# Mutating a helical minibinder against an HTH luxR-type domain protein

This site, on an HTH luxR-type domain-containing protein from Bacteroidota, posed a problem of mixed chemistry. Its helices presented aliphatic and aromatic side chains among acidic and basic ones, so a binder had to cover oily surface without stripping water from charges it could not pair.

Target sequence: MMSCDLLSDAELITALKEGEEQAFGEIYERYWKELYRKANHILQDPDAAVDVLQDVFLSLWQRRAQVDIQVLKPYLHQALRFSVLKAIRKLKTDRQFYERLMEVTTEIISENPLLFKEQQQLIQNLIDNLPEDCKQAFLLSREQEMTYKQIANLLNISEKTVEKRISKSLKMIRASLNIETCITILLWYEIHR

Starting binder, 63 residues with two helices joined by a loop: MSERERLRRLRRRFRRAVERALERLEEKRRANPDGRVSAEEIVEAFAVPAALFGLLLEREARQ

Structure prediction before any mutation:
């Protein structure tokens, strides 16, 4: 029987859907170390990481006929993320769980070597890209800690208008964010804890 | 109030905003049927931390 180690990932997916155990074994051999390292980095528990790994591959085998896998590596990393979150819930490590959530996403997305610099530039421009009236209200509220009533009196506008300008500012900031931006923020938070 | 004190207050507000975002994500995780959070939920939770971080980067660049 010919070894599956010469097959592409796409060929392995096809063979897996047909129930070929050797294709499943080759997928496991290609990816198990990478997935294990990521799970253990997050969980800091080798036994839990092995359990997560087993869950990922068992689910792949059981659902092989039903799942539509376009690219194998992203599929396995997504499955890892879900299984890691399930394992963290079982461990009940509340605060560290959410700090580690971003690491799973970071390891998948941070294959771009310029990611951190580009995200810092985007974050620095978030405030500067606001319309001037929205920017003014936002800075008075968030940097100078003024209440909406104080801002309304200072700018000679209604409190409802203040609320509208700040809400629009946050909406525009959300529109400029992506998961990489959030990861950059969390990394900075962790470094400066 | 000195500029150093204002920067320290801004850093503290940023840290609290990140912590609140993480608490919101835990609440959403528990409420979701699959016990997970989506990328959109993470982005929504981080709007205020992102804004405060932008202010921090601007002021620290002036130092």
């Amino acid at each position: 029987m010919m070894s599956c180690d010469l097959l592409s990932d796409a060929e392995l997916i096809t063979a897996l859907k047909e129930g070929e155990e050797q294709a499943f074994g080759e997928i496991y051999e290609r990816y198990w170390k990478e997935l294990y390292r990521k799970a253990n980095h997050i969980l800091q528990d080798p036994d839990a990481a092995v359990d997560v790994l087993q869950d990922v591959f068992l689910s792949l085998w059981q659902r092989r006929a039903q799942v539509d896998i376009q690219v194998l590596k992203p599929y396995l990393h997504q499955a890892l993320r879900f299984s890691v979150l399930k394992a963290i819930r079982k461990l009940k490590t509340d605060r560290q769980f959410y700090e580690r959530l971003m690491e799973v996403t970071t390891e998948i997305i941070s294959e771009n070597p310029l990611l951190f610099k580009e995200q810092q530039q985007l974050i620095q421009n978030l405030i500067d890209n606001l319309p001037e009236d929205c920017k003014q209200a936002f800075l008075l509220s968030r940097e100078q800690e003024m209440t909406y009533k104080q801002i309304a009196n200072l700018l000679n506008i209604s409190e409802k208008t203040v609320e509208k300008r700040i809400s629009k500012s946050l909406k525009m900031i959300r529109a400029s964010l992506n998961i990489e931006t959030c990861i950059t923020i969390l990394l900075w938070y962790e470094i400066h804890r | 109030m000195s500029e150093r004190e204002r920067l320290r207050r801004l850093r503290r507000r940023f840290r609290r905003a990140v912590e609140r975002a993480l608490e919101r994500l835990e609440e959403k995780r528990r409420a979701n049927p699959d016990g997970r959070v989506s990328a959109e939920e993470i982005v929504e939770a981080f709007a205020v931390p992102a804004a405060l971080f932008g202010l921090l980067l601007e002021r620290e660049a002036r130092q």

All structures and effects on binding described here came from computation, and none was measured experimentally. Each design was compared with the parent sequence, meaning the best one up to that point.

1. A47W reduced predicted binding. Binder Ala47, on helix 2, had only grazed target Leu170, Ile173, Arg174 and Leu177. Tryptophan packed against Leu170 and Arg174, but the binder shifted. Although binder Glu44 gained a salt bridge to Arg174, the ring was probably too bulky for this space.

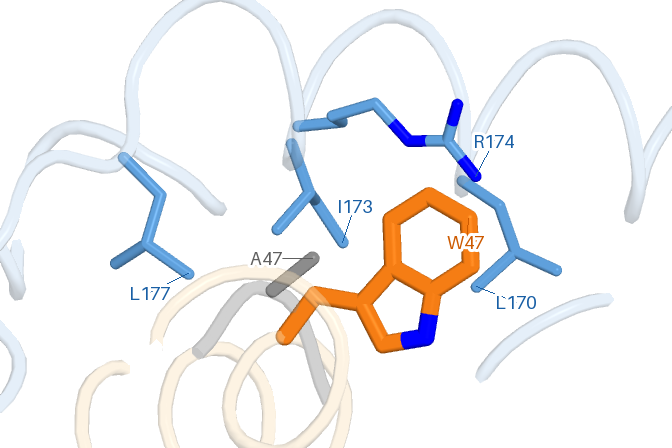
A47W is shown with the old side chain gray, the new one orange, and target Leu170, Ile173, Arg174 and Leu177 blue. In every panel, a dashed line is a polar contact in that particular model; the text counts only contacts that most of the models share.

2. R59I left predicted binding essentially unchanged. Binder Arg59, late in helix 2, had formed a salt bridge with target Glu143, whereas isoleucine found no lasting partner. The bridge apparently contributed little, as is common when water competes for both charges.

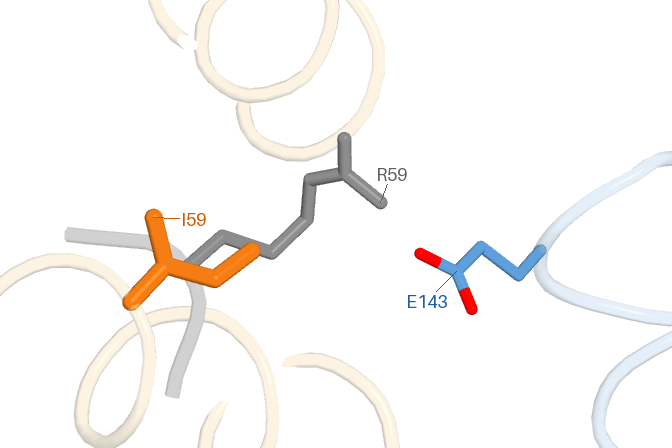
R59I is shown beside target Glu143.

3. R29T/A50W/F53M underperformed in silico. On helix 2, binder Ala50 had rested on target Leu177; tryptophan also reached Ile123, Ile173, Thr181 and Ile185 and hydrogen-bonded to Ser176. Binder Met53 kept the phenylalanine's contacts with target Ile185 and Trp188 but exchanged Ile123 for Thr184, while R29T on helix 1 removed a faint contact with target Phe97. The binder moved, suggesting crowding, though no single mutation could be blamed.

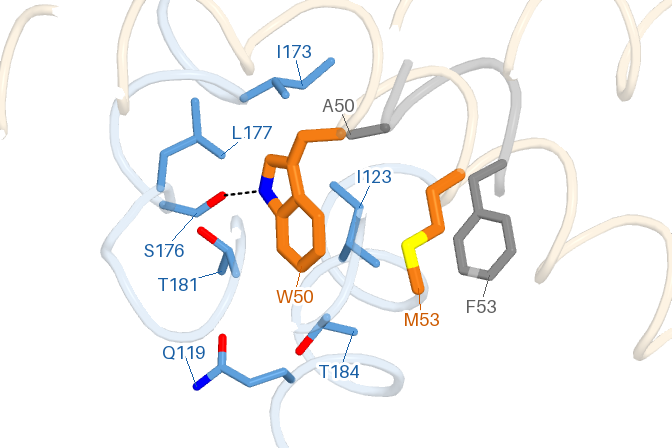
A50W and F53M are shown with target residues including Ile123, Ile173, Ser176, Leu177 and Thr184.

4. With R59M, predicted binding was about the same. Methionine only brushed target Glu143, and the pose shifted. Two uncharged replacements had now removed this salt bridge without evident cost.

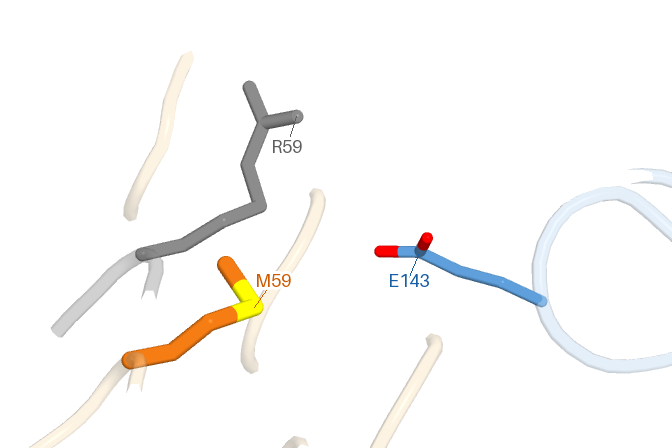
R59M is shown near target Glu143.

5. E23R made no clear difference to predicted binding. Neither glutamate nor arginine at this helix 1 position held a target contact, which probably explained why reversing the charge was tolerated.

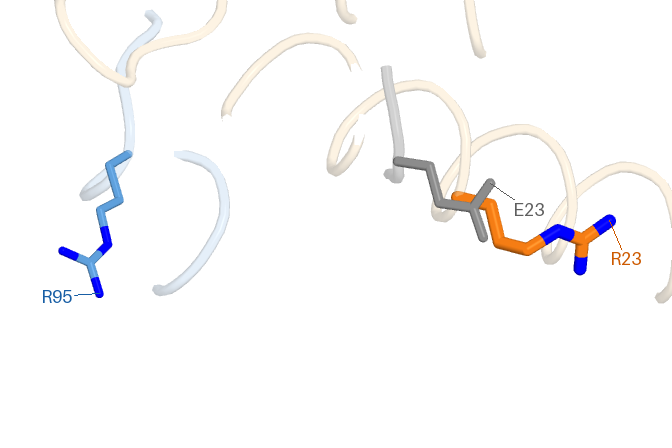
E23R is shown with target Arg95.

6. F46P sharply reduced predicted binding. Binder Phe46 had lain against target Cys182 and Ile185, and the mutant could not be placed reliably on the target. Proline lacks both the aromatic ring and the backbone NH used in helical hydrogen bonding, so it may have disrupted helix 2 as well as the packing.

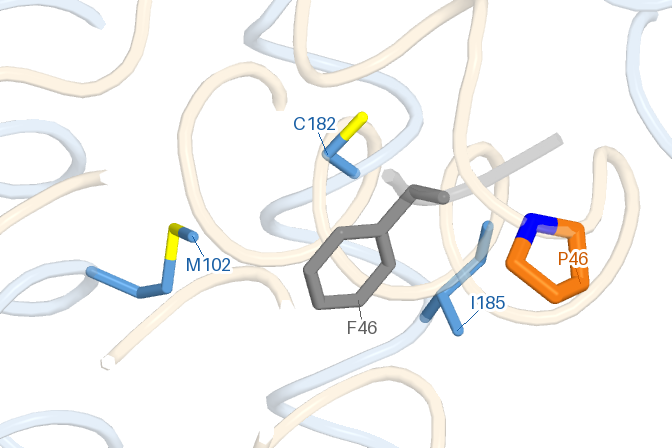
F46P is overlaid on the parent's pose, with target Met102, Cys182 and Ile185.

7. R15F improved predicted binding. Binder Arg15, on helix 1, had contacted target Tyr189 and hydrogen-bonded to the backbone of His192. Phenylalanine gave up that bond and packed against Tyr189, His192 and Arg193. A rigid ring plausibly suited this aromatic patch better than a flexible, strongly hydrated cation. This design became the parent sequence.

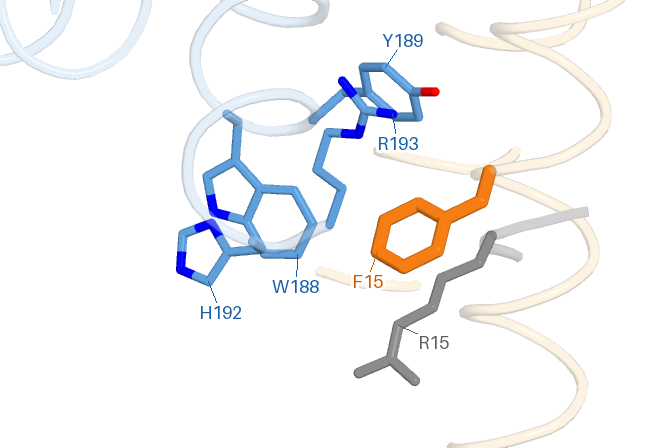
R15F is shown among target Trp188, Tyr189, His192 and Arg193.

8. R11M/V37Y underperformed the new parent in silico. On helix 1, binder Arg11 had skimmed target Trp188 and His192, and methionine settled against Trp188. In the loop, V37Y traded glancing contacts with target Phe82 and Lys86 for a backbone hydrogen bond with Thr93. The pose shifted, but the contacts themselves did not explain the loss.

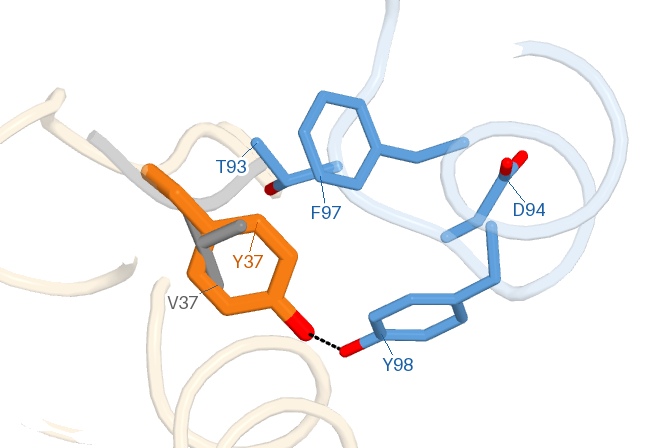
V37Y is shown with target Thr93, Asp94, Phe97 and Tyr98, the old binder overlaid on the new pose.

9. A47V/V48E outperformed the parent sequence in silico. On helix 2, binder Val47 added target Leu170 to the alanine's contact with Arg174. Binder Val48 had touched Leu170, whereas glutamate formed a salt bridge with target Arg142. Elsewhere, binder Glu44 switched from packing to charge pairing with Arg174, and binder Leu55 reached Arg142. Valine may have fitted where tryptophan had been too large, but its effect could not be separated from the new charge. Both mutations were carried forward.

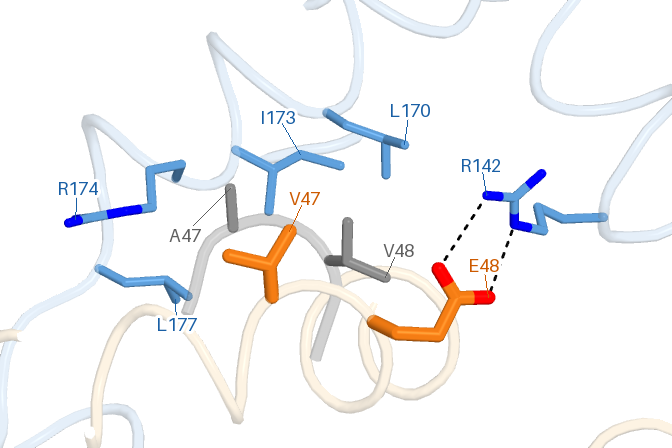
A47V/V48E is shown with target Arg142, Leu170, Ile173, Arg174 and Leu177.

10. Predicted binding was greatly reduced by F46D. In this parent, binder Phe46 had covered target Cys182, Ile185 and Leu186, and aspartate retained only Cys182. Placing a carboxylate on that nonpolar surface probably carried a heavy desolvation cost. Together with F46P, this suggested that the ring's packing was central to the interface.

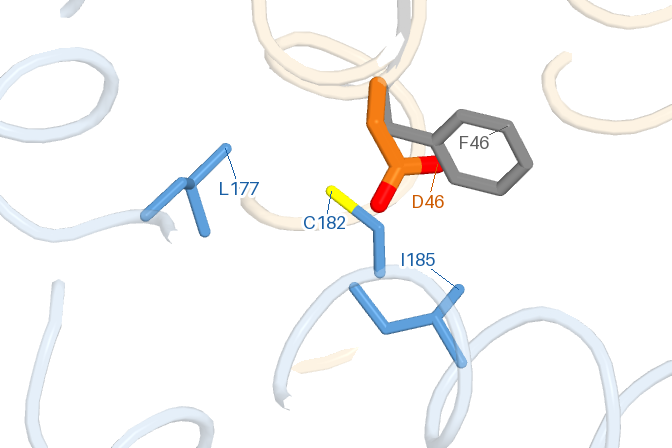
F46D is shown with target Leu177, Cys182 and Ile185, the old binder overlaid on the new pose.

11. R13K/R29A performed much like the parent in silico. On helix 1, binder Lys13 preserved the arginine's hydrogen bond to the target Arg142 backbone and its salt bridge with Glu145, though not its packing there. Position 29 had no stable contact before or after. Binder Arg36 gained target Lys92 and Thr93 while binder Leu55 lost Arg142, and the parent was retained.

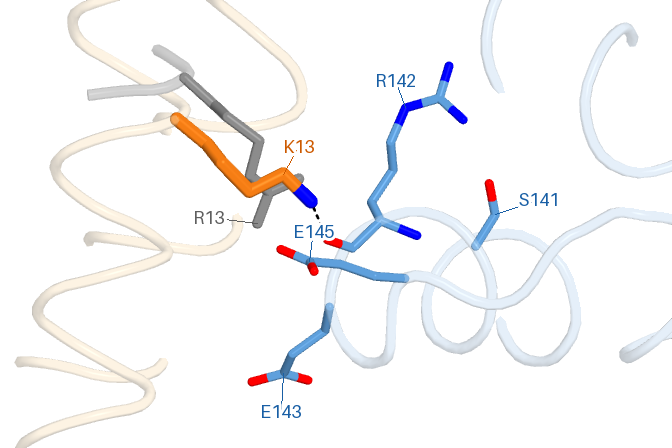
R13K is shown with target Ser141, Arg142, Glu143 and Glu145.

12. R9F/E19D/A50L reduced predicted binding. On helix 1, binder Phe9 replaced a salt bridge to target Glu145 with simple packing, while Asp19 kept the glutamate's interactions with target Tyr189. Binder Leu50 extended beyond target Leu177 to Ile123, Leu126, Ile173 and Ile185, but binder Ile42 and Leu55 lost target Ile179 and Arg142, respectively. Both designs that enlarged Ala50 had thus gained contacts there yet fared worse, hinting at limited room, although their other mutations could have been responsible.

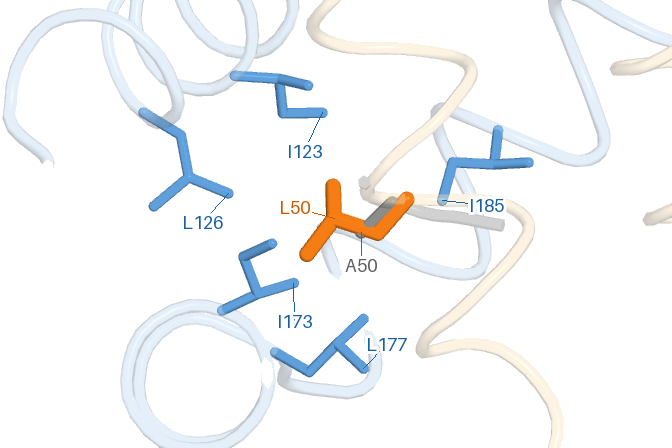
A50L is shown among target Ile123, Leu126, Ile173, Leu177 and Ile185.

13. Predicted binding was effectively unchanged by F15Y/R29Q. Binder Tyr15 kept target Tyr189 and Arg193, and exchanged packing against Trp188 and His192 for a hydrogen bond to the His192 backbone. Binder Gln29 came lightly against target Lys90, where arginine had held no contact. Either ring seemed acceptable at position 15, and phenylalanine stayed.

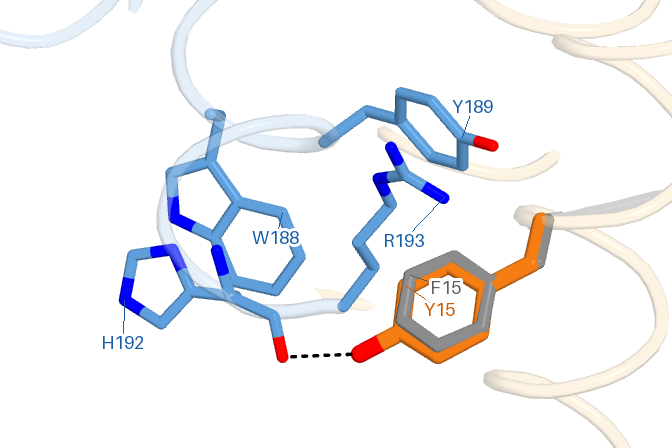
F15Y is shown with target Trp188, Tyr189, His192 and Arg193, the old binder overlaid on the new pose.

14. R13K/S38T roughly matched the parent sequence in silico. This time binder Lys13 held only the hydrogen bond to the target Arg142 backbone, so the bridge to Glu145 looked dispensable. Loop position 38 engaged nothing as serine or threonine, and binder Leu55 again slipped off Arg142.

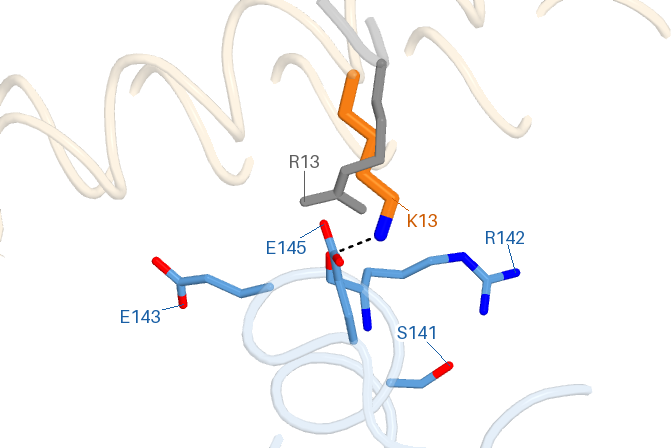
R13K is shown beside target Arg142 and Glu145 and their neighbours.

15. R36Q/E40W left predicted binding about where it was. Neither residue at loop position 36 had a persistent partner. On helix 2, binder Trp40 lay against target Arg174, which glutamate had scarcely reached. Aromatic rings can pair favorably with arginine, but this contact brought no evident gain.

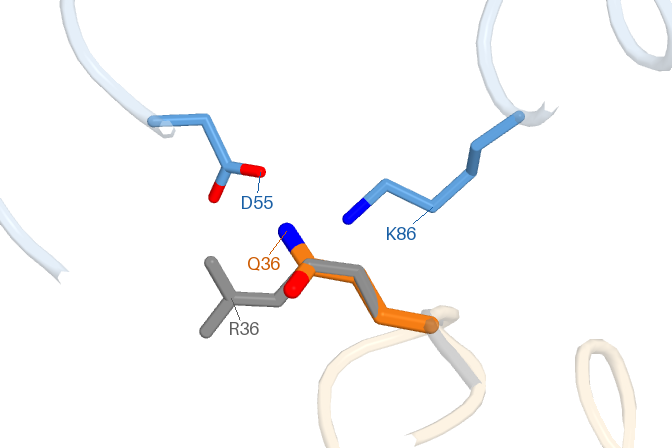
R36Q is shown with target Asp55 and Lys86, the old binder overlaid on the new pose.

16. With R13K/V37P/G54R, predicted binding was essentially unchanged. Binder Gly54, on helix 2, had made only marginal contact with target Ile123 and Ile127. Arginine packed along both and Gln124, hydrogen-bonded to the Gln124 backbone and formed a salt bridge with Asp128. Binder Lys13 kept the parent's polar contacts, and loop position 37 remained free. Elsewhere, binder Arg29 and Val47 gained target Asp94 and Ile173, while binder Ala39 and Leu57 lost target Ile179 and Gln120. The contacts did not explain the lack of benefit, and none of these mutations was adopted here.

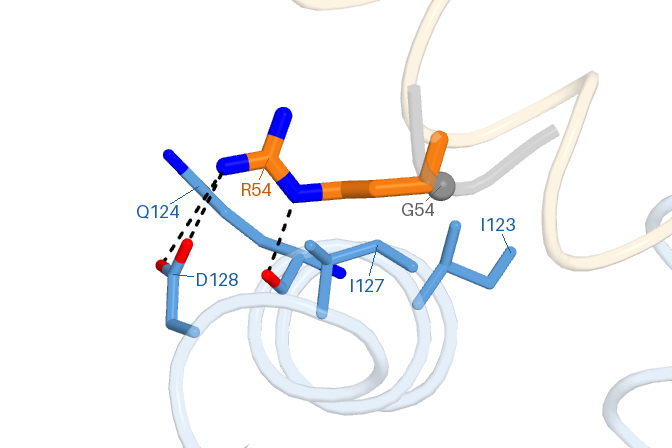
G54R is shown with target Ile123, Gln124, Ile127 and Asp128.

17. R13H/V18M/E58F was on a par with the parent in silico. Binder His13 hydrogen-bonded to target Glu145, giving up the salt bridge and the bond to Arg142. Also on helix 1, Met18 added target Leu186 to the valine's contact with Tyr189. On helix 2, Phe58 packed against target Asp128, removing a close approach of like charges. Binder Glu19 lost target Tyr189 and binder Ala39 lost Ile179, so gains and losses may have cancelled.

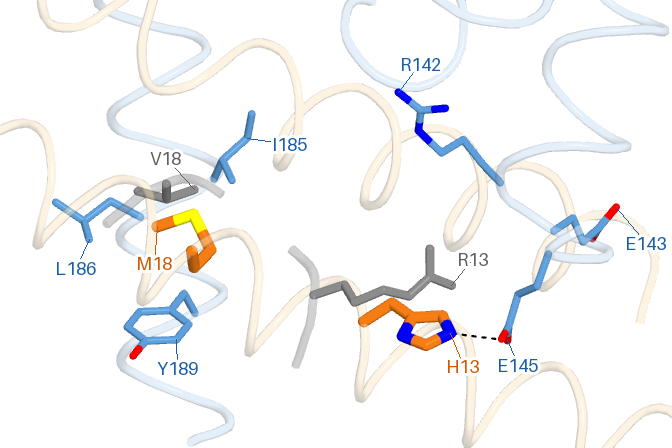
R13H and V18M are shown with target residues including Arg142, Glu145, Leu186 and Tyr189.

18. P33G/A39E/G54R improved predicted binding, and all three mutations were kept. Binder Arg54 again lay along target Ile123, Gln124 and Ile127, bonded to the Gln124 backbone and paired with Asp128. Its hydrocarbon stem and charged tip appeared well matched to that surface. Position 39, early in helix 2, touched target Ile179 as either alanine or glutamate, and loop position 33 had no steady contact in either form. Because G54R had brought no net gain in design 16, the credit belonged to the combination.

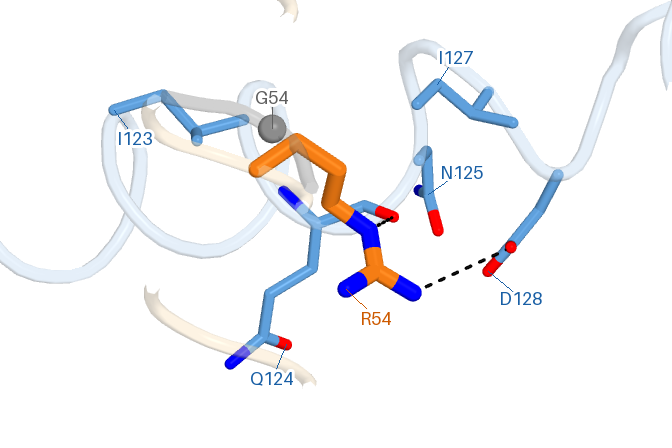
G54R is shown alongside target Ile123, Gln124, Asn125, Ile127 and Asp128.

Design 18 was the best overall, carrying R15F/P33G/A39E/A47V/V48E/G54R. Its interface was confidently modelled, and its predicted binding was greatly improved over the start.

Final sequence: MSERERLRRLRRRFFRAVERALERLEEKRRANGDGRVSEEEIVEAFVEPAALFRLLLEREARQ

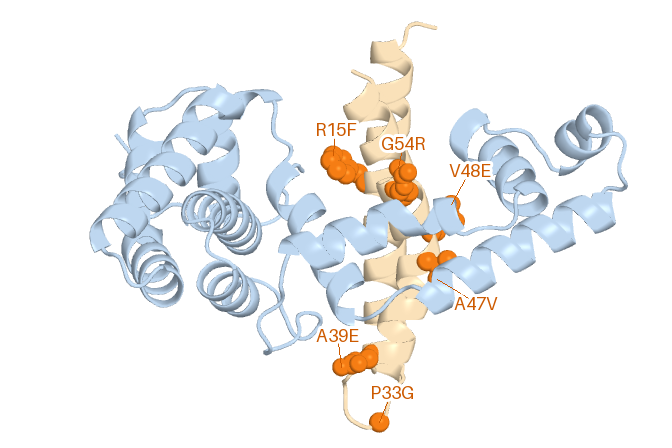
The final complex is shown with the target pale blue, the binder pale orange and the mutated side chains as orange spheres.

The predictions favored a nonpolar core bordered by complementary charges. Binder Phe46, against target Cys182, Ile185 and Leu186, was the clearest anchor, and position 15 preferred an aromatic ring beside target Tyr189. Binder Phe14 and Phe53 also covered target Ile185 and Trp188, though neither was tested alone. In combinations, the models favored a modest hydrophobic side chain at 47, an acid at 48 facing target Arg142, and arginine at 54 reaching target Asp128. The salt bridges from binder positions 13 and 59 appeared replaceable. The predictions argued against proline or aspartate at 46, tryptophan at 47 and, less certainly, bulky replacements for Ala50.